# Mutations in a minibinder designed against ribonuclease VapC22

The target was ribonuclease VapC22 from Moraxella.

Target sequence: MLLLDTHIWIYWQNQQKLPQNIVNEIQNADGLAVSIISCWEVAQLIRKGKVGLPIKLEYWIELATANVKILPINKEIALLSERLDFHHKDPADRFIIATSIVYQMPVVSLDTVLPKYREIERLLIN

Starting binder sequence: NPMTLQQQVQAAEERVRAQMAIVEAIKRRLERVDPDSPDYARIMRELDENQYKLFAYRQELQILERKLRREQNQ

The predicted pose of the binder on its target:
């Protein structure tokens, strides 16, 4: 089971270009997961004009969530997200990191800030 | 009459190709229509519907390809 960060999820779902090592990891995984915060983050990125989708957001969400496990934010994840060092300004990144740690689930990301979190060192796939 | 996973991938590839041709044909029709015309809005809705189908067929292909790769890696 692999946790995808929001940008990896968007690129995978849209069949946009990803590094071959990332493609291989996703293709070989037993299953794929995203945090519920990634659903919110997709909507926010669209509203801000940072990401374009090939179809309307409501249709994209229905298709993209049908084939991944959606992981909720529980109390432990919420509290852990605030105990992490604040390398990221956005709390969404910390929620995803906290989700990876709490579930002990490898996370796929190309974010250059993620390696700064010692807690995720053995969980990060980049 | 169960299809093999390889046959399912091939069928999904064919659906994607056929749907891509449909979408491209609609785009070409749209290029010849005045954006202020009522026909433009109608053709735009047709394009939206067929782009959704294309996206759904591409997702189906991606899922099947992933299943095939995992089966081959057993």
């Amino acid at each position: 089971m692999l946790l995808l960060d929001t940008h990896i999820w968007i690129y995978w779902q849209n069949q946009q270009k990803l590094p071959q090592n990332i493609v291989n990891e996703i293709q070989n995984a037993d299953g794929l997961a995203v945090s519920i915060i990634s659903c919110w983050e997709v909507a926010q990125l669209i509203r801000k004009g940072k990401v374009g989708l090939p179809i309307k957001l409501e249709y994209w969400i229905e298709l993209a969530t049908a084939n991944v496990k959606i992981l909720p934010i529980n109390k432990e994840i919420a509290l852990l997200s605030e105990r992490l060092d604040f390398h990221h300004k956005d709390p969404a990144d910390r929620f995803i990191i906290a989700t990876s740690i709490v579930y002990q689930m490898p996370v796929v990301s190309l974010d250059t800030v993620l390696p700064k979190y010692r807690e995720i060192e053995r969980l990060l796939i980049n | 009459n169960p299809m093999t996973l390889q046959q399912q991938v091939q069928a999904a590839e064919e659906r994607v190709r056929a749907q891509m041709a449909i979408v491209e044909a609609i785009k070409r029709r749209l290029e010849r229509v005045d954006p202020d015309s009522p026909d433009y809005a109608r053709i735009m809705r047709e394009l939206d519907e067929n782009q959704y189908k294309l996206f759904a067929y591409r997702q189906e292909l991606q899922i099947l390809e992933r299943k095939l790769r995992r089966e081959q890696n057993q």

All structures and binding outcomes described here were computationally predicted rather than measured.

## Q59V

Introduced into the starting binder, Q59V did not alter predicted binding. Q59, in the binder's second helix, had rested against target L63 and hydrogen-bonded to its backbone. Valine, whose side chain cannot hydrogen-bond, only grazed target Q13, L63 and N67. Binder R58 and R69 also lost hydrogen bonds, while a new one from Q62 to target Q13 may have compensated. The starting design remained the current lead.

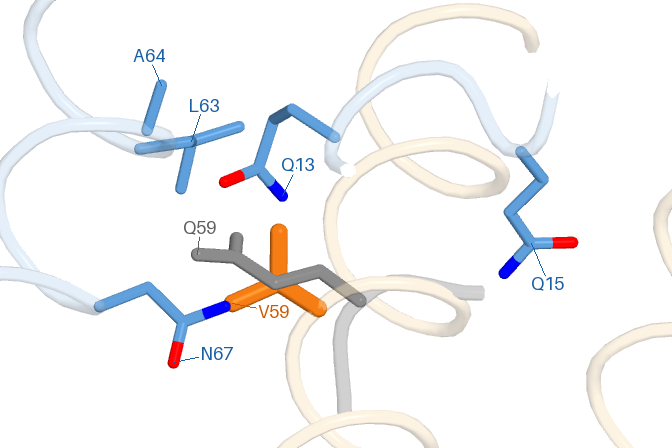
Q59V near target Q13, L63 and N67, with the old side chain in gray, the new one in orange and target residues in blue. Throughout, dashed lines are the polar contacts of just the one model drawn; some don't hold up in repeat predictions, and the text doesn't count them.

## R58Q

R58Q gave what was predicted to be a poorer binder than the current lead. R58 had lain against target loop residue Q15 and hydrogen-bonded to it through the binder backbone. The variant could not be placed reliably on the target, leaving the cause unclear, and it was dropped.

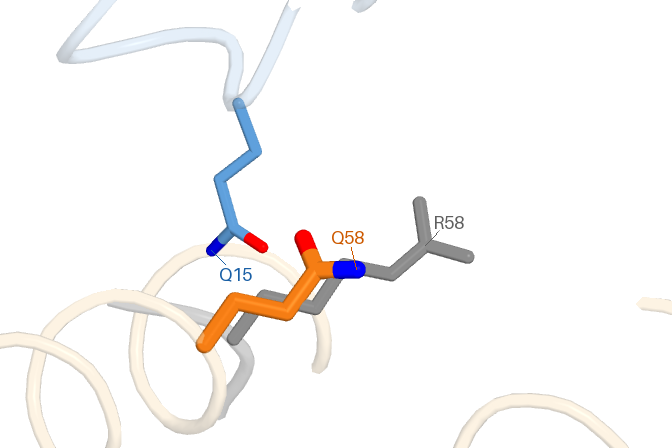
R58Q beside target Q15.

## Q51K/Q62Y

The predicted affinity of Q51K/Q62Y fell behind that of the current lead. Q51 had only brushed target P54 and I55, whereas Q62 had packed against target W12 and bonded to its backbone. No dependable binding mode emerged. Tyrosine may have been too bulky to reproduce the glutamine's bond, but the two mutations' effects could not be separated.

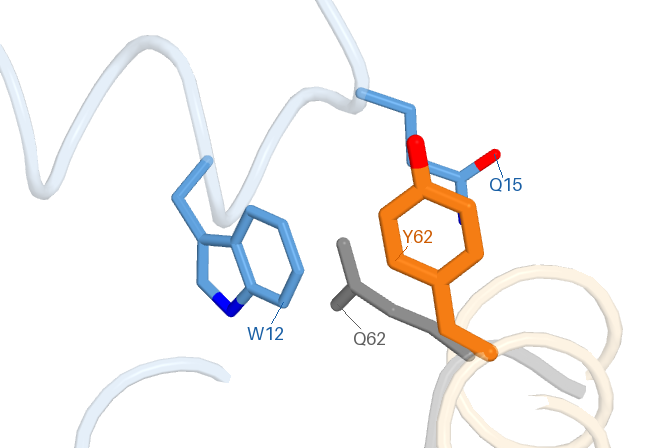
Q62Y with target W12 and Q15.

## R70N

The computed outcome of R70N was a loss of binding. R70, near the binder's C-terminus, had contacted D30 in a target loop. The variant's placement was uncertain, but a short, neutral asparagine plausibly lacked the reach and positive charge that suited this acidic site.

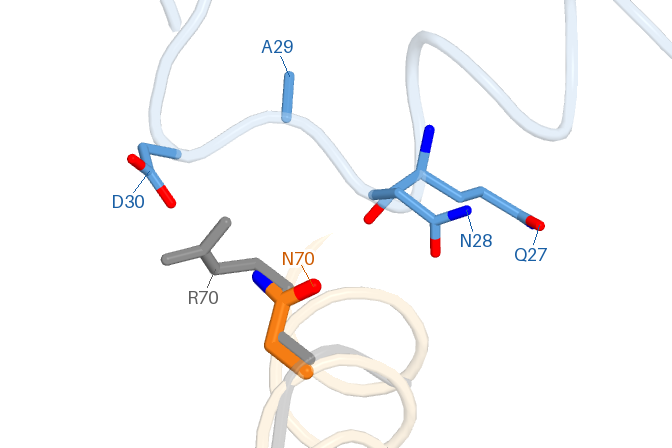
R70N alongside target Q27, N28, A29 and D30.

## F55T

Swapped into the current lead, F55T left modelled binding essentially unchanged. F55 had occupied a largely hydrophobic patch formed by target Q13, P54, I55, W60 and L63. With the small, polar threonine, the binder sat differently, and T55 touched target N14 and P54 and bonded to the N14 backbone. This arrangement may have offset the lost aromatic packing, but it was not carried forward.

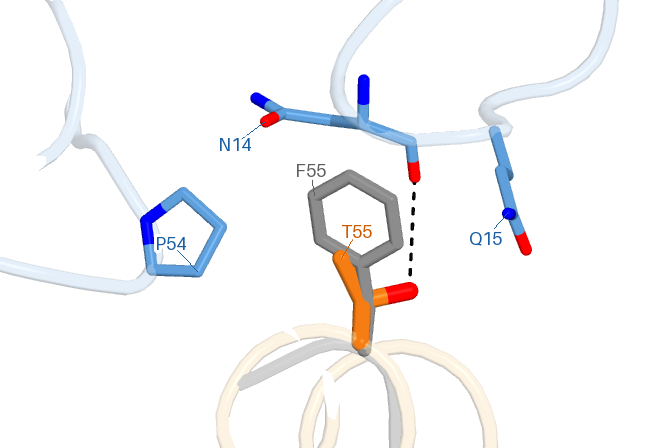
F55T near target N14, Q15 and P54, with the old binder superimposed on the new pose.

## Q10E/Q59R

The Q10E/Q59R binder was predicted to be on par with the current lead. Position 10, in the binder's first helix, made no lasting target contact with either side chain. R59 still lay against target L63 but lacked the glutamine's bond to its backbone. Binder R58 changed how it bonded to target Q15, and binder R70 lost contact with target D30. Neither mutation was kept.

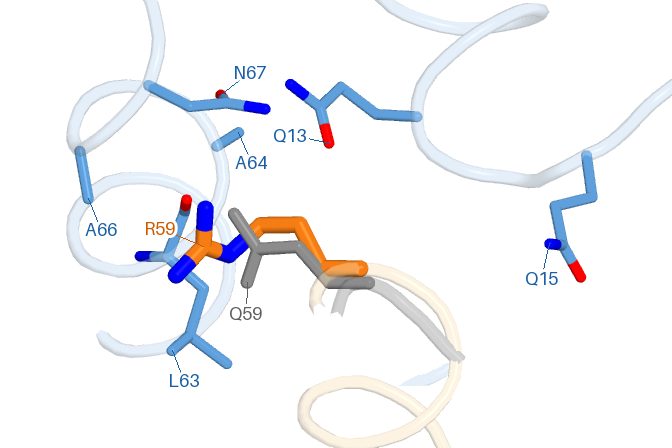
Q59R among target Q13, Q15, L63 and N67.

## Y52V

In predicted affinity, Y52V came out far ahead of the current lead. Y52, in the binder's second helix, had packed against Y59 and L63 on a target helix. Valine kept the contact with target Y59 and exchanged L63 for the loop residue I55. A compact, branched hydrophobic group probably fitted between loop and helix more comfortably than the large phenol ring. This variant became the current lead.

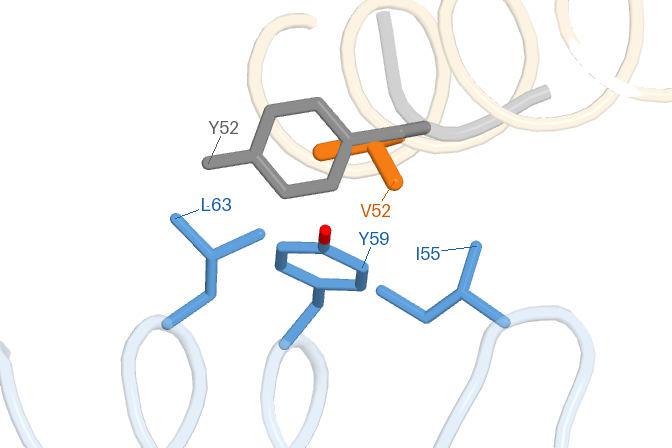
Y52V with target I55, Y59 and L63.

## R58N/R69G

R58N/R69G resulted in a loss of predicted binding. N58 preserved the arginine's interactions with target Q15. R69 had hydrogen-bonded to target N24 and N28 and leaned on Q27, and glycine retained none of these contacts. Their loss, along with glycine's tendency to destabilize helices, was the likelier cause, although neither mutation was tested alone.

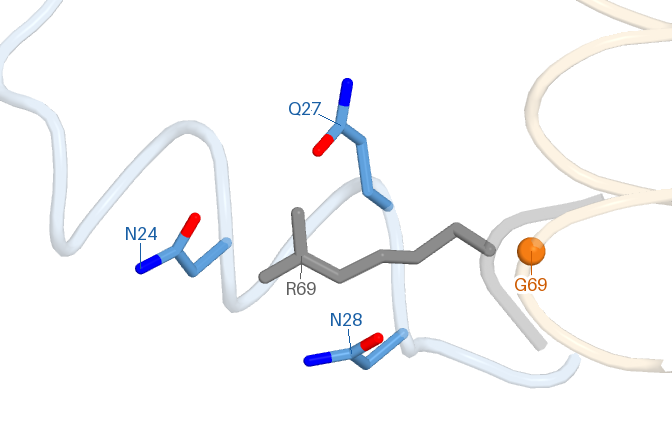
R69G opposite target N24, Q27 and N28.

## V52G

Placed in the current lead, V52G severely impaired predicted binding. It removed the side chain that had met target I55 and Y59, and the binder's position became poorly defined. Together with Y52V, this suggested that smaller was not simply better: the site appeared to need some hydrophobic bulk, and glycine may also have loosened the helix.

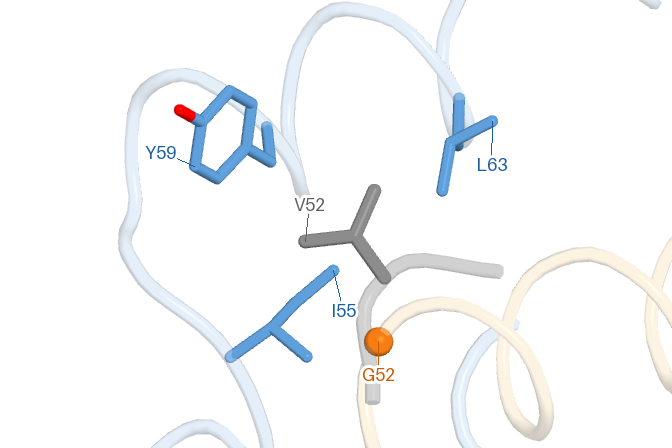
V52G with target I55, Y59 and L63.

## Q62V/R66F

Q62V/R66F yielded a binder expected to be far poorer than the current lead. V62 still touched target W12 but could not bond to its backbone. R66 had packed against target W12, Q27 and L32 while bonding to the I26 and A29 backbones, whereas phenylalanine merely skimmed this site. Binder R69 and N73 lost their hydrogen bonds too. Nonpolar replacements probably left target backbone groups without partners.

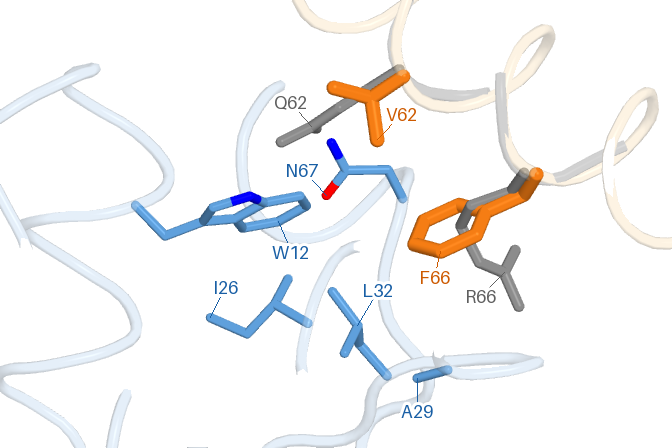
Q62V/R66F near target W12, I26, A29 and L32, with the old binder superimposed on the new pose.

## N73T

The computed affinity of N73T came out even with that of the current lead. N73, the binder's penultimate residue, had hydrogen-bonded to target N28, and threonine made no persistent contact. That bond apparently contributed little, perhaps because helix ends tend to fray. The mutation was not retained.

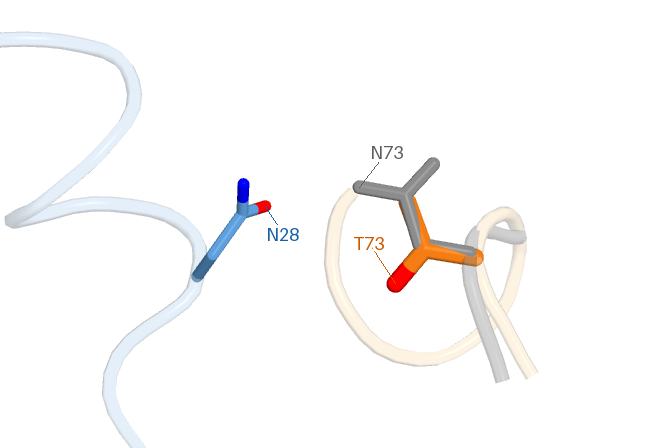
N73T near target N28.

## Q59Y

The modelled outcome of Q59Y was a large loss of binding. In the current lead, binder Q59 hydrogen-bonded to target Q13 and rested on L63. The variant gave no trustworthy arrangement of the complex. Because valine and arginine had been tolerated in the starting design, crowding by the rigid ring seemed a better explanation than loss of the amide alone.

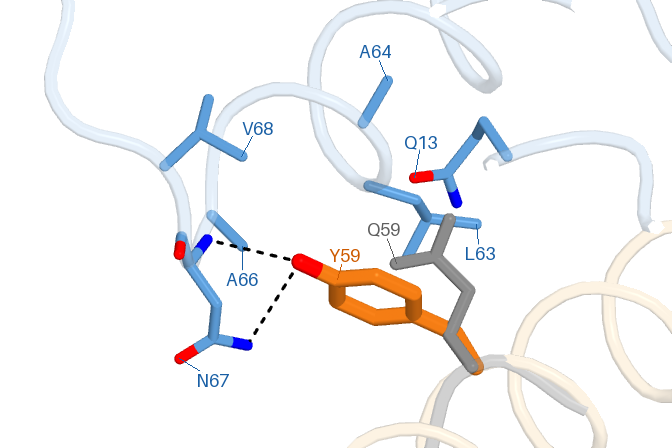
Q59Y among target Q13, L63, A64 and N67.

## Q51K/R69Y

Added to the current lead, Q51K/R69Y boosted predicted binding. K51, like the glutamine, made only glancing contact with target P54 and I55. Y69 gave up the arginine's hydrogen bonds and instead lay across N24, Q27 and N28 on a target helix. Binder R70 gained a bond to the target N28 backbone, while binder N73 lost its bond to that residue. Broad ring packing may have seated this end of the helix better, though a contribution from K51 could not be excluded. Both mutations were carried forward.

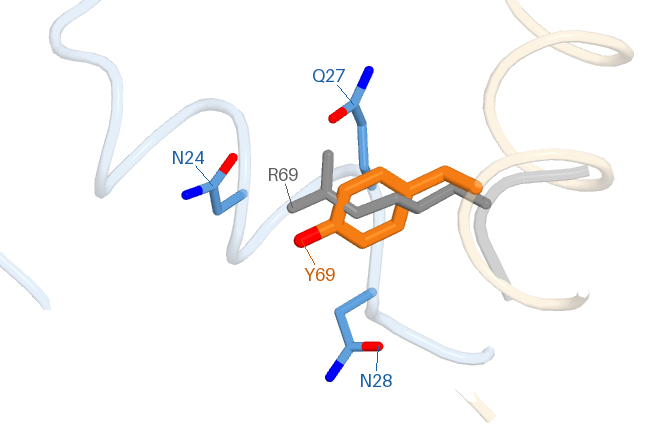
R69Y opposite target N24, Q27 and N28.

## K51F/R70M

With K51F/R70M, the binder was predicted to be much weaker than the current lead. K51 had been peripheral, but R70 had lain along target N28, A29 and D30 and bonded to the N28 and A29 backbones. Methionine offers neither hydrogen-bond donors nor charge in its side chain, which may explain the loss. However, the complex was not reliably modelled, and F51 could also have contributed.

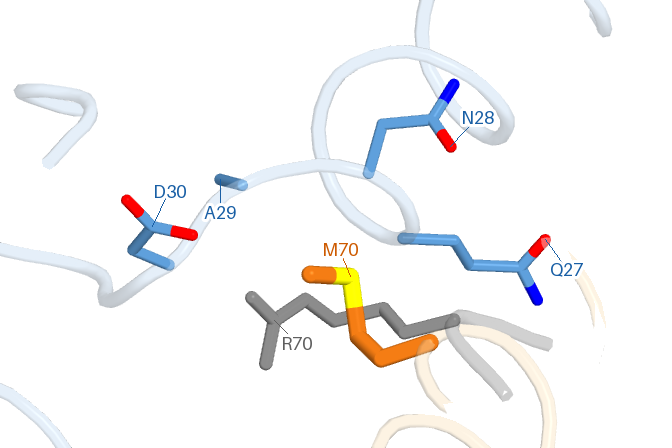
R70M alongside target N28, A29 and D30.

## R66H/Y69L

Set against the current lead, R66H/Y69L came out behind in predicted affinity. H66 bonded to the backbones of target Q27 and A29 but lost the arginine's packing against W12, Q27 and L32. L69 contacted only target Q27, and binder R70 lost some of its hold on target N28 and A29. The smaller side chains probably covered too little of this surface.

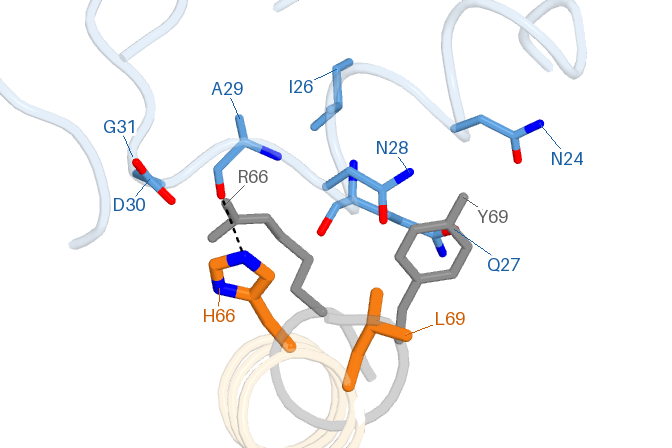
R66H/Y69L with target N24, I26, Q27, N28 and A29.

## Q59F/R66Q

Q59F/R66Q produced a large loss of computed binding. F59 replaced the glutamine's hydrogen bonds with packing against target W12, Q13 and N67. Q66 lost the arginine's network and met target V23 instead. Although binder F55, Q62 and I63 picked up contacts, Q62 and R70 lost bonds to target W12 and N28, respectively. The new packing seemingly could not replace those polar interactions.

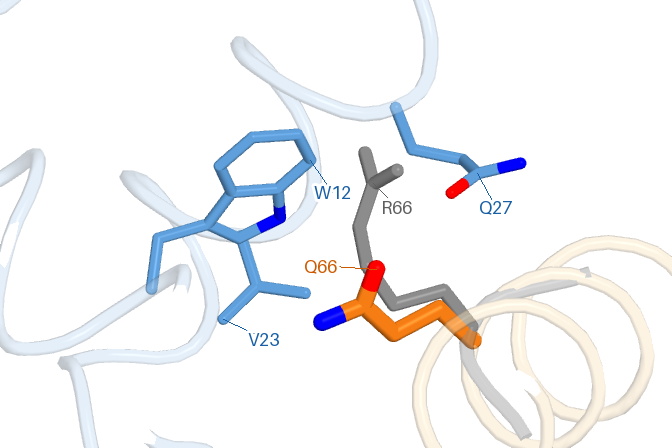
R66Q near target W12, V23 and Q27, with the old binder superimposed on the new pose.

## R66Y/R70W

Introduced into the current lead, R66Y/R70W sharply reduced predicted binding. Y66 kept contact with target Q27 and the bond to the A29 backbone, but no longer engaged W12, I26 or L32. W70 only rested on target N28. Binder F55 also lost contact with target Q13, and binder Q62 its bond to target W12. Rigid, neutral rings appeared to follow this loop less well than flexible, charged arginines.

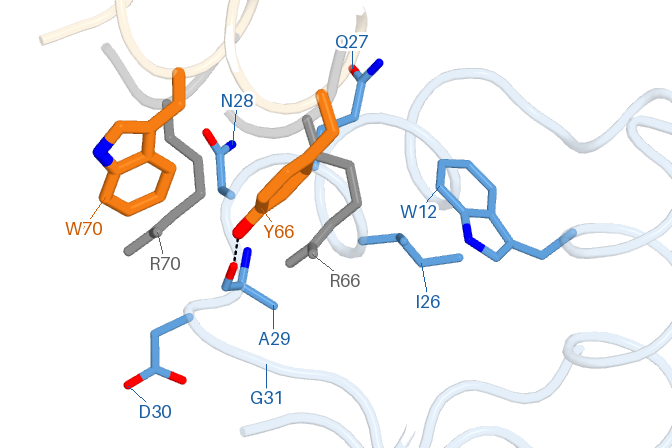
R66Y/R70W with target W12, I26, Q27, N28, A29 and D30.

## R58Q/I63V

R58Q/I63V was predicted to give a better binder than the current lead. Q58 stayed against target Q15 without the earlier hydrogen bond, and V63 touched target N67 as isoleucine had. Binder Q59 left target L63 and gained a bond to the target Q13 backbone. Since R58Q alone had been unfavorable in the starting design, the gain may have depended on the smaller V63 or on the intervening mutations; the contacts did not settle which. Both mutations were kept.

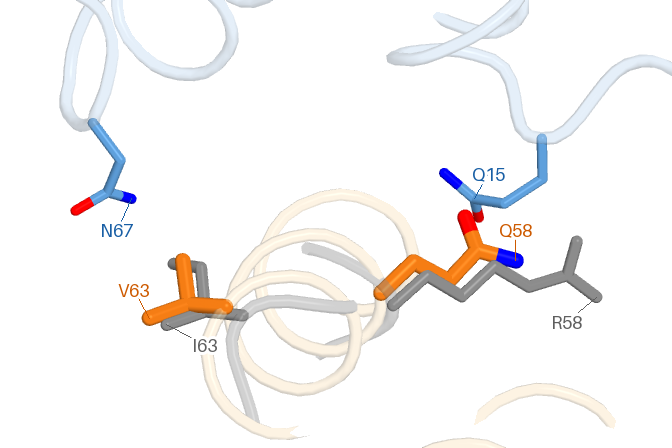
R58Q/I63V with target Q15 and N67.

## Final design: Q51K/Y52V/R58Q/I63V/R69Y

The best design was predicted to bind far better than the starting one, and its interface was modelled with confidence.

Final binder sequence: NPMTLQQQVQAAEERVRAQMAIVEAIKRRLERVDPDSPDYARIMRELDENKVKLFAYQQELQVLERKLYREQNQ

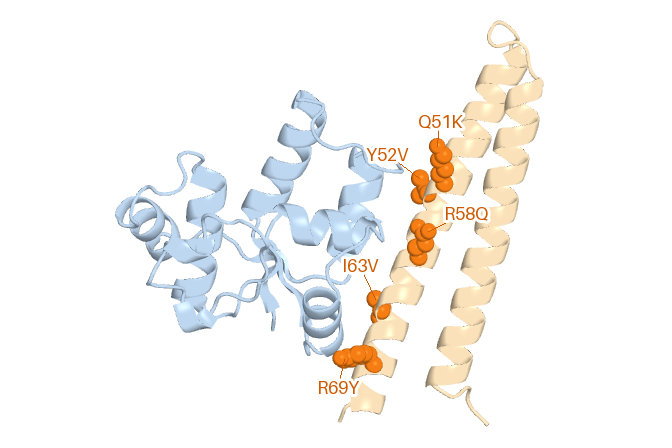
The final complex, with the target in pale blue, the binder in pale orange and the mutated side chains as orange spheres.

The predictions favored an interface carried by the binder's second helix. At the hydrophobic end, compact V52 met target I55 and Y59, and suited the site far better than tyrosine or glycine. Binder F55 and A56 covered the adjoining patch around target L63, although threonine was tolerated at position 55 in a different pose. In the middle, the amides of binder Q59 and Q62 bonded to the target backbone at Q13 and W12. They were flanked by binder Q58 and V63, which were favored when introduced together.

Toward the binder's C-terminus, the models favored arginines at 66 and 70, long hydrogen-bond donors able to reach the target backbone from I26 to A29. Every variant that replaced either fared worse. Tyrosine at binder position 69, introduced with K51, provided broad packing on the neighboring target helix, while position 73 mattered little. The predictions argued against glycine at binder position 52, aromatic rings at 59 and, less certainly because these came in pairs, replacing Q62 or placing glycine or leucine at 69.